Reading the interface of a minibinder for a DUF7226 protein

The starting design is a helical minibinder of 93 residues, set against a DUF7226 domain-containing protein from Pasteurellaceae.

Target, possibly one domain of the protein: MIINFNDFNELDSTDAPQADDLHKVYTVTSLIGEEPTLSHDDQLLASKMGIVDRQVRYYKAAARILGFLDSKDCLTRAGRDLLSSQGDFMDTIVTAFQYSNIGVCWCTYYQVSSVLDVPLEITEVIKFLNYAFGANLSDSTKKRRAKTLIKWVNEYSQHIRTR

Starting binder: MSEKERFEEAKREAVELLEEFIEELLKDEFDPYEYEFRFEQLRRKYPDEESQRVIRRIYYLFRKLIVEYNRTSDDDELRKFAEEVLEAARRIQ

Folding the sequences together gives this model.
Amino acid sequence: MIINFNDFNELDSTDAPQADDLHKVYTVTSLIGEEPTLSHDDQLLASKMGIVDRQVRYYKAAARILGFLDSKDCLTRAGRDLLSSQGDFMDTIVTAFQYSNIGVCWCTYYQVSSVLDVPLEITEVIKFLNYAFGANLSDSTKKRRAKTLIKWVNEYSQHIRTR
Amino acid sequence: MSEKERFEEAKREAVELLEEFIEELLKDEFDPYEYEFRFEQLRRKYPDEESQRVIRRIYYLFRKLIVEYNRTSDDDELRKFAEEVLEAARRIQ
């Protein structure tokens, strides 16, 4: 039986993360929280983060996917909560991933409660992306996004095991 | 109890749980992990396939409320979304 996931907020290409490093998602969020005008200055953000402009856009998009930035790249209540976590921010990021549009859809697809319980073989993740995005993502893009999702789950699993 | 009666009872309990969650969500005083646990217990109470289907659909809506709560700063938008979610849950067949 196929469960209909599309009653509210269908996934589009902006729901699939491109940024691999969750620590840098924290960093971009923190910089914007301290100086909100940075959200619209990719060159300065890139300089402060030690990365290139294109990667800054990926990290801001990942922060939006996780709910830390809104559509105007302003800090949300979830973003404020992230920044108040006093060095324990990975727990907050992992919770935000589970309660993101893609995290909820992924868990629902495999009928599990946690992103830790989804199958991580690349072919299984691509099956999920085919279901969730269809033609909205190319096959090569699906492969790259699958690798990013696997990295996020692995970083989450590693954090849980070491805390 | 007939299959139809089990389905309607499971749906009623899941909707009531969603209603209770929405009340706490709109007060900004909810614990999502308590509701994760309560939805799991409800799923165990009704192991038949059709009851599982309705409980899982309402559980999905519960999680979408958390997604919207995290993304919005507008309480009126959240309230409207929660009303739409609850109405959708009640229409599940």
């Amino acid at each position: 039986m196929i469960i209909n996931f599309n009653d509210f907020n269908e996934l589009d290409s902006t729901d699939a993360p491109q940024a691999d490093d969750l620590h840098k998602v924290y960093t971009v969020t923190s910089l914007i929280g301290e100086e909100p005008t940075l959200s619209h200055d990719d060159q300065l953000l890139a300089s402060k983060m030690g990365i290139v402009d294109r990667q800054v856009r990926y990290y801001k998009a990942a922060a939006r996917i996780l709910g830390f930035l809104d559509s105007k790249d302003c800090l949300t209540r979830a973003g404020r909560d992230l920044l108040s976590s006093q060095g324990d921010f990975m727990d907050t990021i992992v919770t935000a991933f589970q309660y993101s549009n893609i995290g909820v859809c992924w868990c629902t697809y495999y009928q599990v409660s946690s992103v830790l319980d989804v199958p991580l073989e690349i072919t299984e993740v691509i099956k999920f992306l085919n279901y969730a995005f269809g033609a909205n993502l190319s096959d090569s893009t699906k492969k790259r996004r699958a690798k990013t999702l696997i990295k996020w789950v692995n970083e989450y699993s590693q954090h849980i095991r070491t805390r | 109890m007939s299959e139809k009666e089990r389905f309607e009872e499971a749906k009623r309990e899941a909707v009531e749980l969603l209603e209770e969650f929405i009340e706490e969500l709109l007060k900004d005083e909810f614990d999502p992990y308590e509701y994760e646990f309560r939805f799991e217990q409800l799923r165990r109470k009704y192991p038949d396939e059709e009851s599982q289907r309705v409980i899982r659909r309402i559980y999905y809506l519960f999680r979408k409320l958390i997604v919207e709560y995290n993304r919005t700063s507008d309480d009126d938008e959240l309230r409207k979304f929660a009303e739409e979610v609850l109405e959708a849950a009640r229409r599940i067949q």

The binder's third helix makes most of the contacts. Its Tyr60, Arg63, Ile66 and Val67 lie across a target surface that includes Phe5, Tyr99, Val104 and Thr108. From the second helix, Tyr33 and Glu36 hydrogen-bond to target Thr95 and Tyr99, and from the fourth, Asp75 forms a salt bridge with target Arg77.

Every structure and outcome here comes from computation, with nothing measured in an assay. Each mutant carries one swap and is compared with the incumbent, the best design so far.

Methionine in place of Lys64, on the binder's third helix, is predicted to render the binder less potent. The lysine hydrogen-bonds to target Asn101, whereas methionine rests against target Val104. Nearby, binder Arg63 gains a bond to the backbone of target Gln98 but loses packing with Ser113. The greasy contact seems a poor trade for the polar one, and lysine stays.

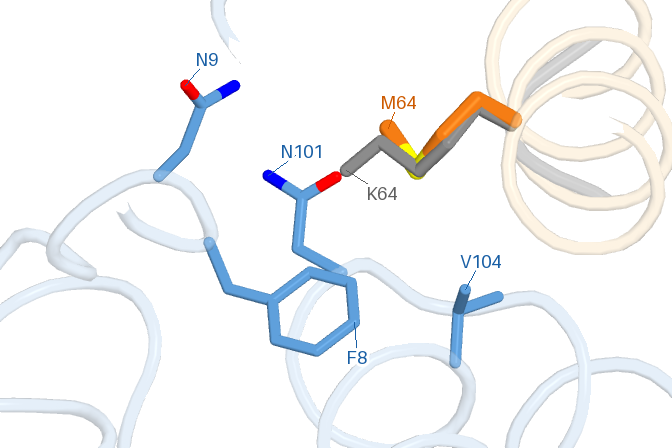
Methionine (orange) in place of Lys64 (gray), with target Phe8, Asn9, Asn101 and Val104 in blue. Throughout, dashed lines are the polar contacts of just the one model drawn; the description keeps to bonds found in a majority of the models.

With methionine in place of Arg57, on the same helix, the modelled complex is probably tighter than the incumbent. Arginine has no consistent partner, while methionine settles against target Phe5. A flexible, nonpolar chain plausibly suits that aromatic ring better than a charged one. This mutant becomes the incumbent.

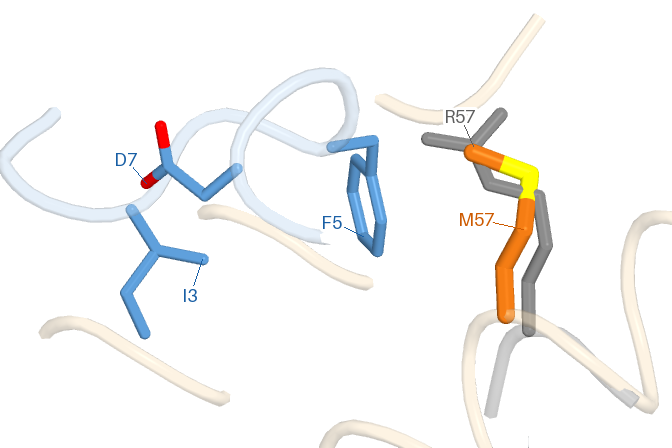
Methionine in place of Arg57, beside target Ile3, Phe5 and Asp7.

With glutamate in place of Arg71, predicted affinity sinks far below the incumbent's. The arginine, late in the third helix, donates a hydrogen bond to the backbone of target Ile65. Glutamate cannot donate that bond and reverses the charge, which may explain why the mutant cannot be placed reliably on the target. Arginine is kept.

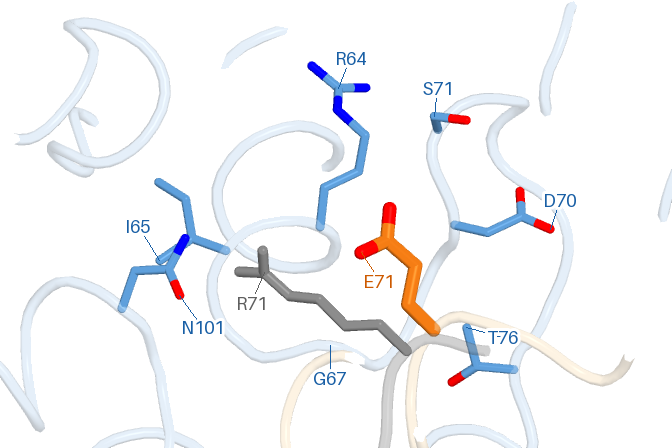
Glutamate in place of Arg71, near target Arg64, Ile65, Gly67 and Asp70.

Valine in place of Ile66 renders the binder much less potent in the prediction. Both side chains reach from the third helix to target Tyr99, so the contacts do not explain the drop. Valine, one carbon smaller, may cover the ring less fully. Isoleucine remains.

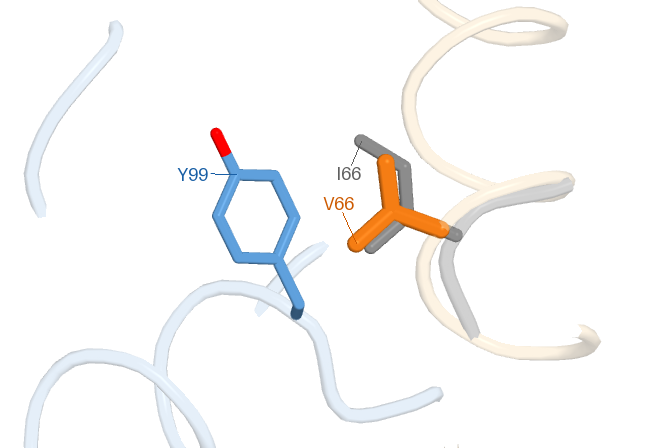
Valine in place of Ile66, next to target Tyr99.

Valine in place of Arg63 comes out probably far looser than the incumbent in the model. From the third helix, arginine lays its long chain against target Tyr99 and Val104 and hydrogen-bonds to the backbone of Ser113. Valine has neither the reach nor the polar tip, a likely reason that no trustworthy complex emerges. The swap is dropped.

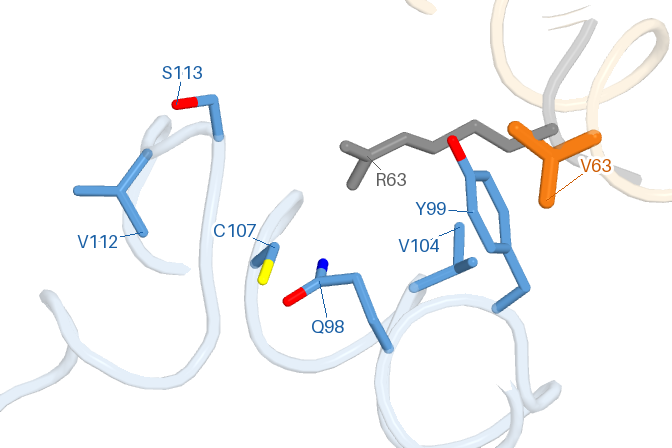
Valine in place of Arg63, among target Gln98, Tyr99, Val104 and Ser113.

The expected affinity of the mutant with leucine in place of Ala88 falls below the incumbent's. This position is on the fourth helix, and both residues touch target Ile3. The added bulk finds no new partner, though that alone does not account for a loss. Leucine is set aside.

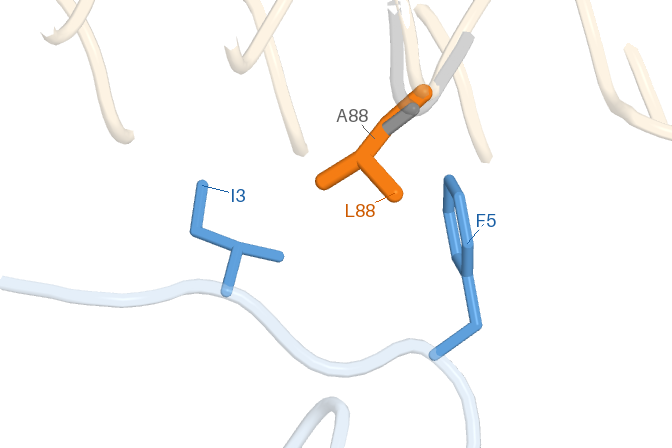
Leucine in place of Ala88, near target Ile3 and Phe5.

Leucine in place of Val67 is computed to make the binder far less potent. Valine, on the third helix, nestles against target Tyr99 and Ser100, while the leucine mutant has no dependable placement. Both residues are nonpolar, so size or branching is the likely problem. Valine stays.

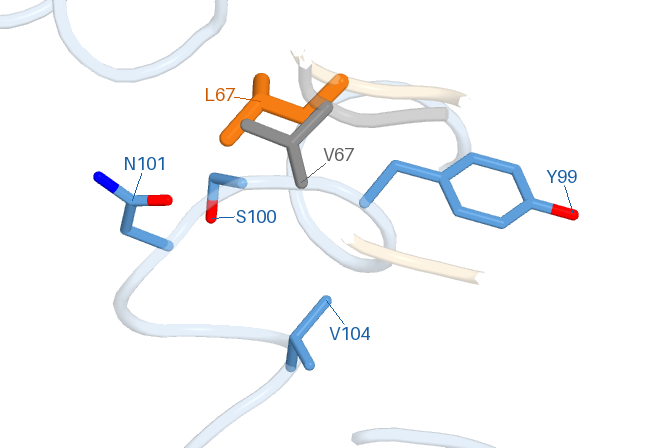
Leucine in place of Val67, facing target Tyr99, Ser100, Asn101 and Val104.

For lysine in place of Ala88, the prediction is probably tighter binding than the incumbent's. Where alanine touches target Ile3, lysine lies against Phe8 and forms a salt bridge with Glu10. The neighbourhood shifts too: binder Met57 and Leu61 meet target Phe8, and binder Tyr60 bonds to its backbone. Binder Leu61 lets go of target Ile3 and Phe5, and binder Ile92 leaves Phe5. Given leucine's result, a slender chain with a charged tip seems to matter more than bulk. Lysine joins Met57 in the new incumbent.

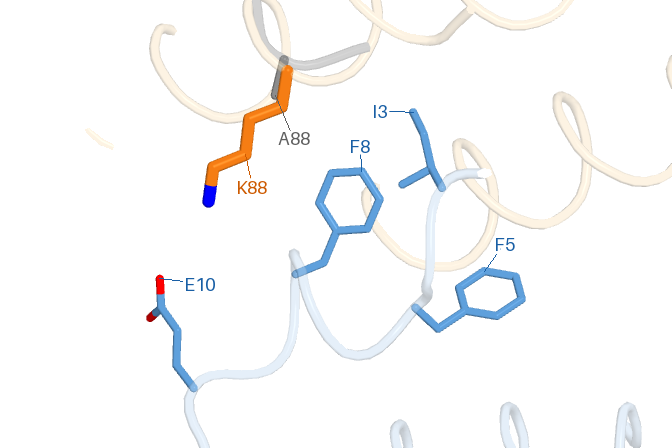
Lysine in place of Ala88, with target Ile3, Phe5, Phe8 and Glu10.

With tryptophan in place of Arg56, modelled affinity rises far above the incumbent's. Arginine, on the third helix, only grazes target Phe5 and Gln111. Tryptophan presses against target Ile3, Thr108, Gln111 and Val112, its broad ring apparently covering surface that arginine leaves exposed. Further along, binder Lys64 gains contact with target Val104, and binder Arg71 with target Gly67. Tryptophan is carried forward.

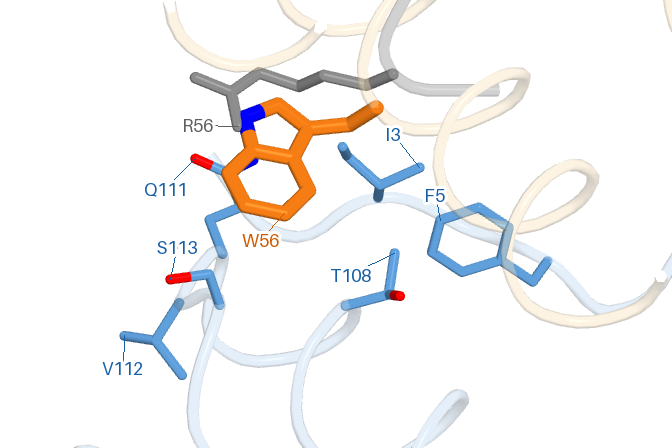
Tryptophan in place of Arg56, among target Ile3, Thr108, Gln111 and Val112.

Arginine in place of Lys4 leaves the binder neither more nor less potent, as predicted. This first-helix position has no lasting target contact with either residue, and the charge is conserved. Binder Arg63 picks up a contact with target Gln98, to no evident benefit. The incumbent stands.

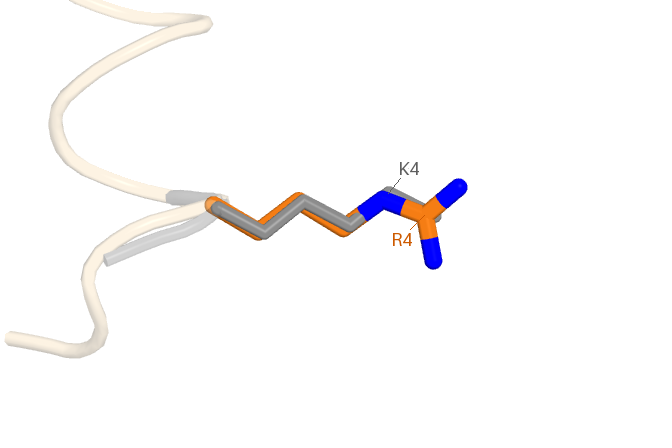
Arginine in place of Lys4, with no target residue close enough to draw.

Valine in place of Ile66, now alongside Trp56 and Lys88, is probably looser than the incumbent by computation. The penalty is plain, though smaller than before. Contact with target Tyr99 again survives, leaving the smaller side chain as only a tentative explanation. Isoleucine is retained.

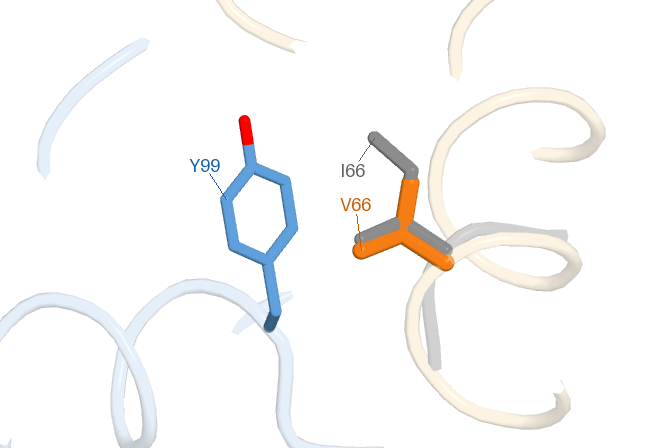
Valine in place of Ile66 in the updated binder, beside target Tyr99.

Predicted affinity with glutamate in place of Val67 drops far below the incumbent's. Valine's fit against target Tyr99 and Ser100 gives way to a complex that cannot be modelled with confidence. Burying a charge may be costly, but uncharged leucine fares badly too, suggesting that the site has little room for a longer chain. Valine is kept.

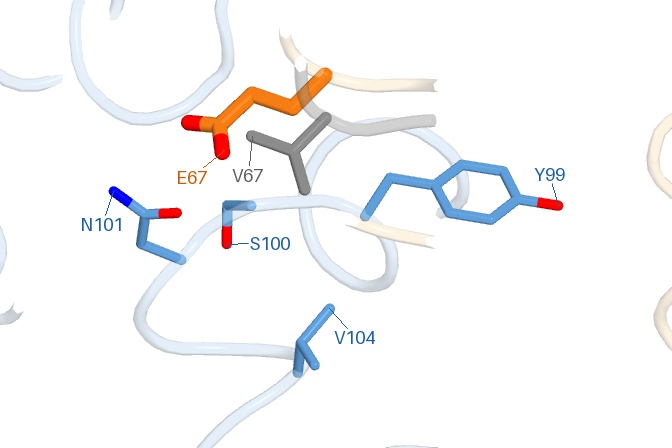
Glutamate in place of Val67, facing target Tyr99, Ser100, Asn101 and Val104.

Phenylalanine in place of Tyr60 is expected to render the binder less potent. Tyrosine, on the third helix, contacts target Phe5, Phe8, Val104 and Thr108. Phenylalanine keeps Thr108 but otherwise meets Ile3, Cys107 and Gln111. Binder Arg71 loses its hold on target Ile65 and Gly67, although binder Tyr33 regains its bond to target Thr95. Since only a hydroxyl is removed, that group may help keep the interface in register. Tyrosine stays.

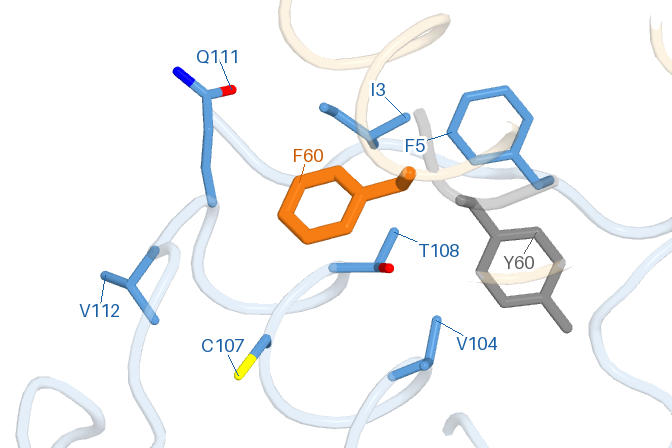
Phenylalanine in place of Tyr60, among target Ile3, Phe5, Val104, Cys107 and Thr108.

Methionine in place of Lys64, on the current incumbent, is modelled as probably looser. Lysine now both touches target Val104 and bonds to Asn101, and methionine keeps only the former. Binder Arg71 also slips off target Gly67. The bond to Asn101 is lost in both tests of this swap, making it the likeliest cause. Lysine remains.

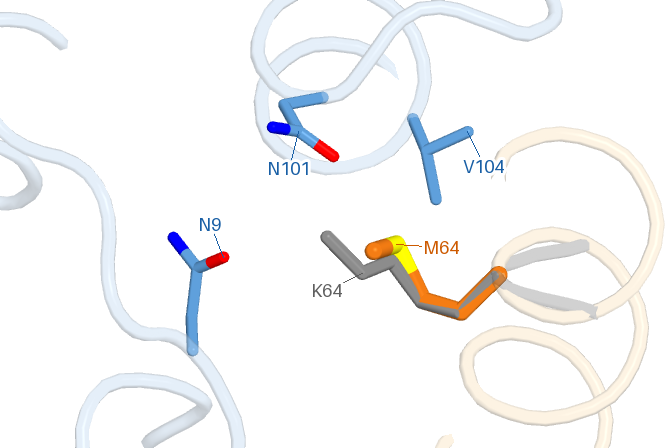
Methionine in place of Lys64, near target Asn9, Asn101 and Val104.

With phenylalanine in place of Met57, computed affinity probably stays level with the incumbent's. Methionine contacts target Ile3, Phe5 and Phe8, while phenylalanine touches only Ile3. The contacts do not explain the tie, though both residues are nonpolar. Methionine is kept.

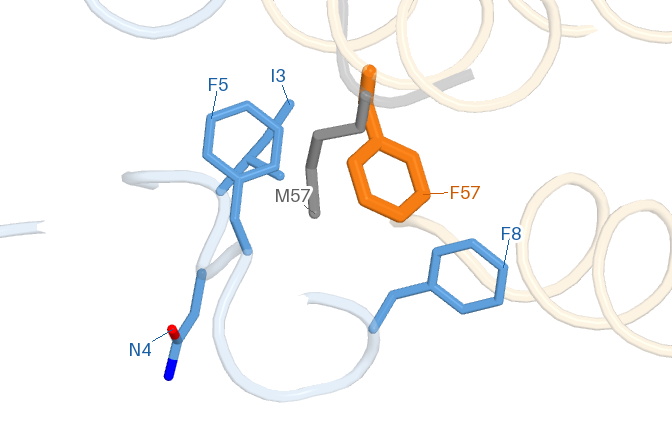
Phenylalanine in place of Met57, beside target Ile3, Asn4, Phe5 and Phe8.

The best design overall carries tryptophan in place of Arg56, methionine in place of Arg57 and lysine in place of Ala88. It is predicted to bind far better than the start, with a confidently modelled interface.

Final binder: MSEKERFEEAKREAVELLEEFIEELLKDEFDPYEYEFRFEQLRRKYPDEESQRVIWMIYYLFRKLIVEYNRTSDDDELRKFAEEVLEKARRIQ

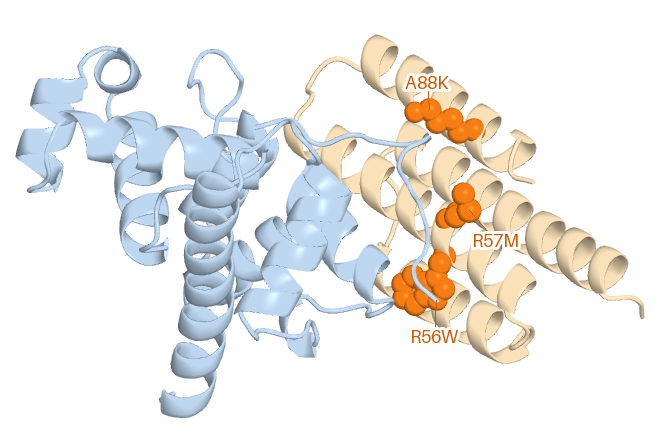
The final complex, with the target pale blue, the binder pale orange and the changed side chains as orange spheres.

For this target, the predictions favor nonpolar cover over the patch around its Ile3, Phe5, Phe8 and Val112: tryptophan at binder position 56, methionine or phenylalanine at 57, and tyrosine with its hydroxyl at 60. At 88 they prefer lysine to alanine or leucine. Its contact with target Phe8 persists in the final model, though the salt bridge does not. Against target Tyr99 they favor a close fit from binder Ile66 and Val67. They also favor long hydrogen-bond donors at binder Arg63, Lys64 and Arg71, reaching target Ser113, Asn101 and Ile65 respectively. The swaps they warn against remove those donors, shrink position 66, or put a longer or charged side chain at 67.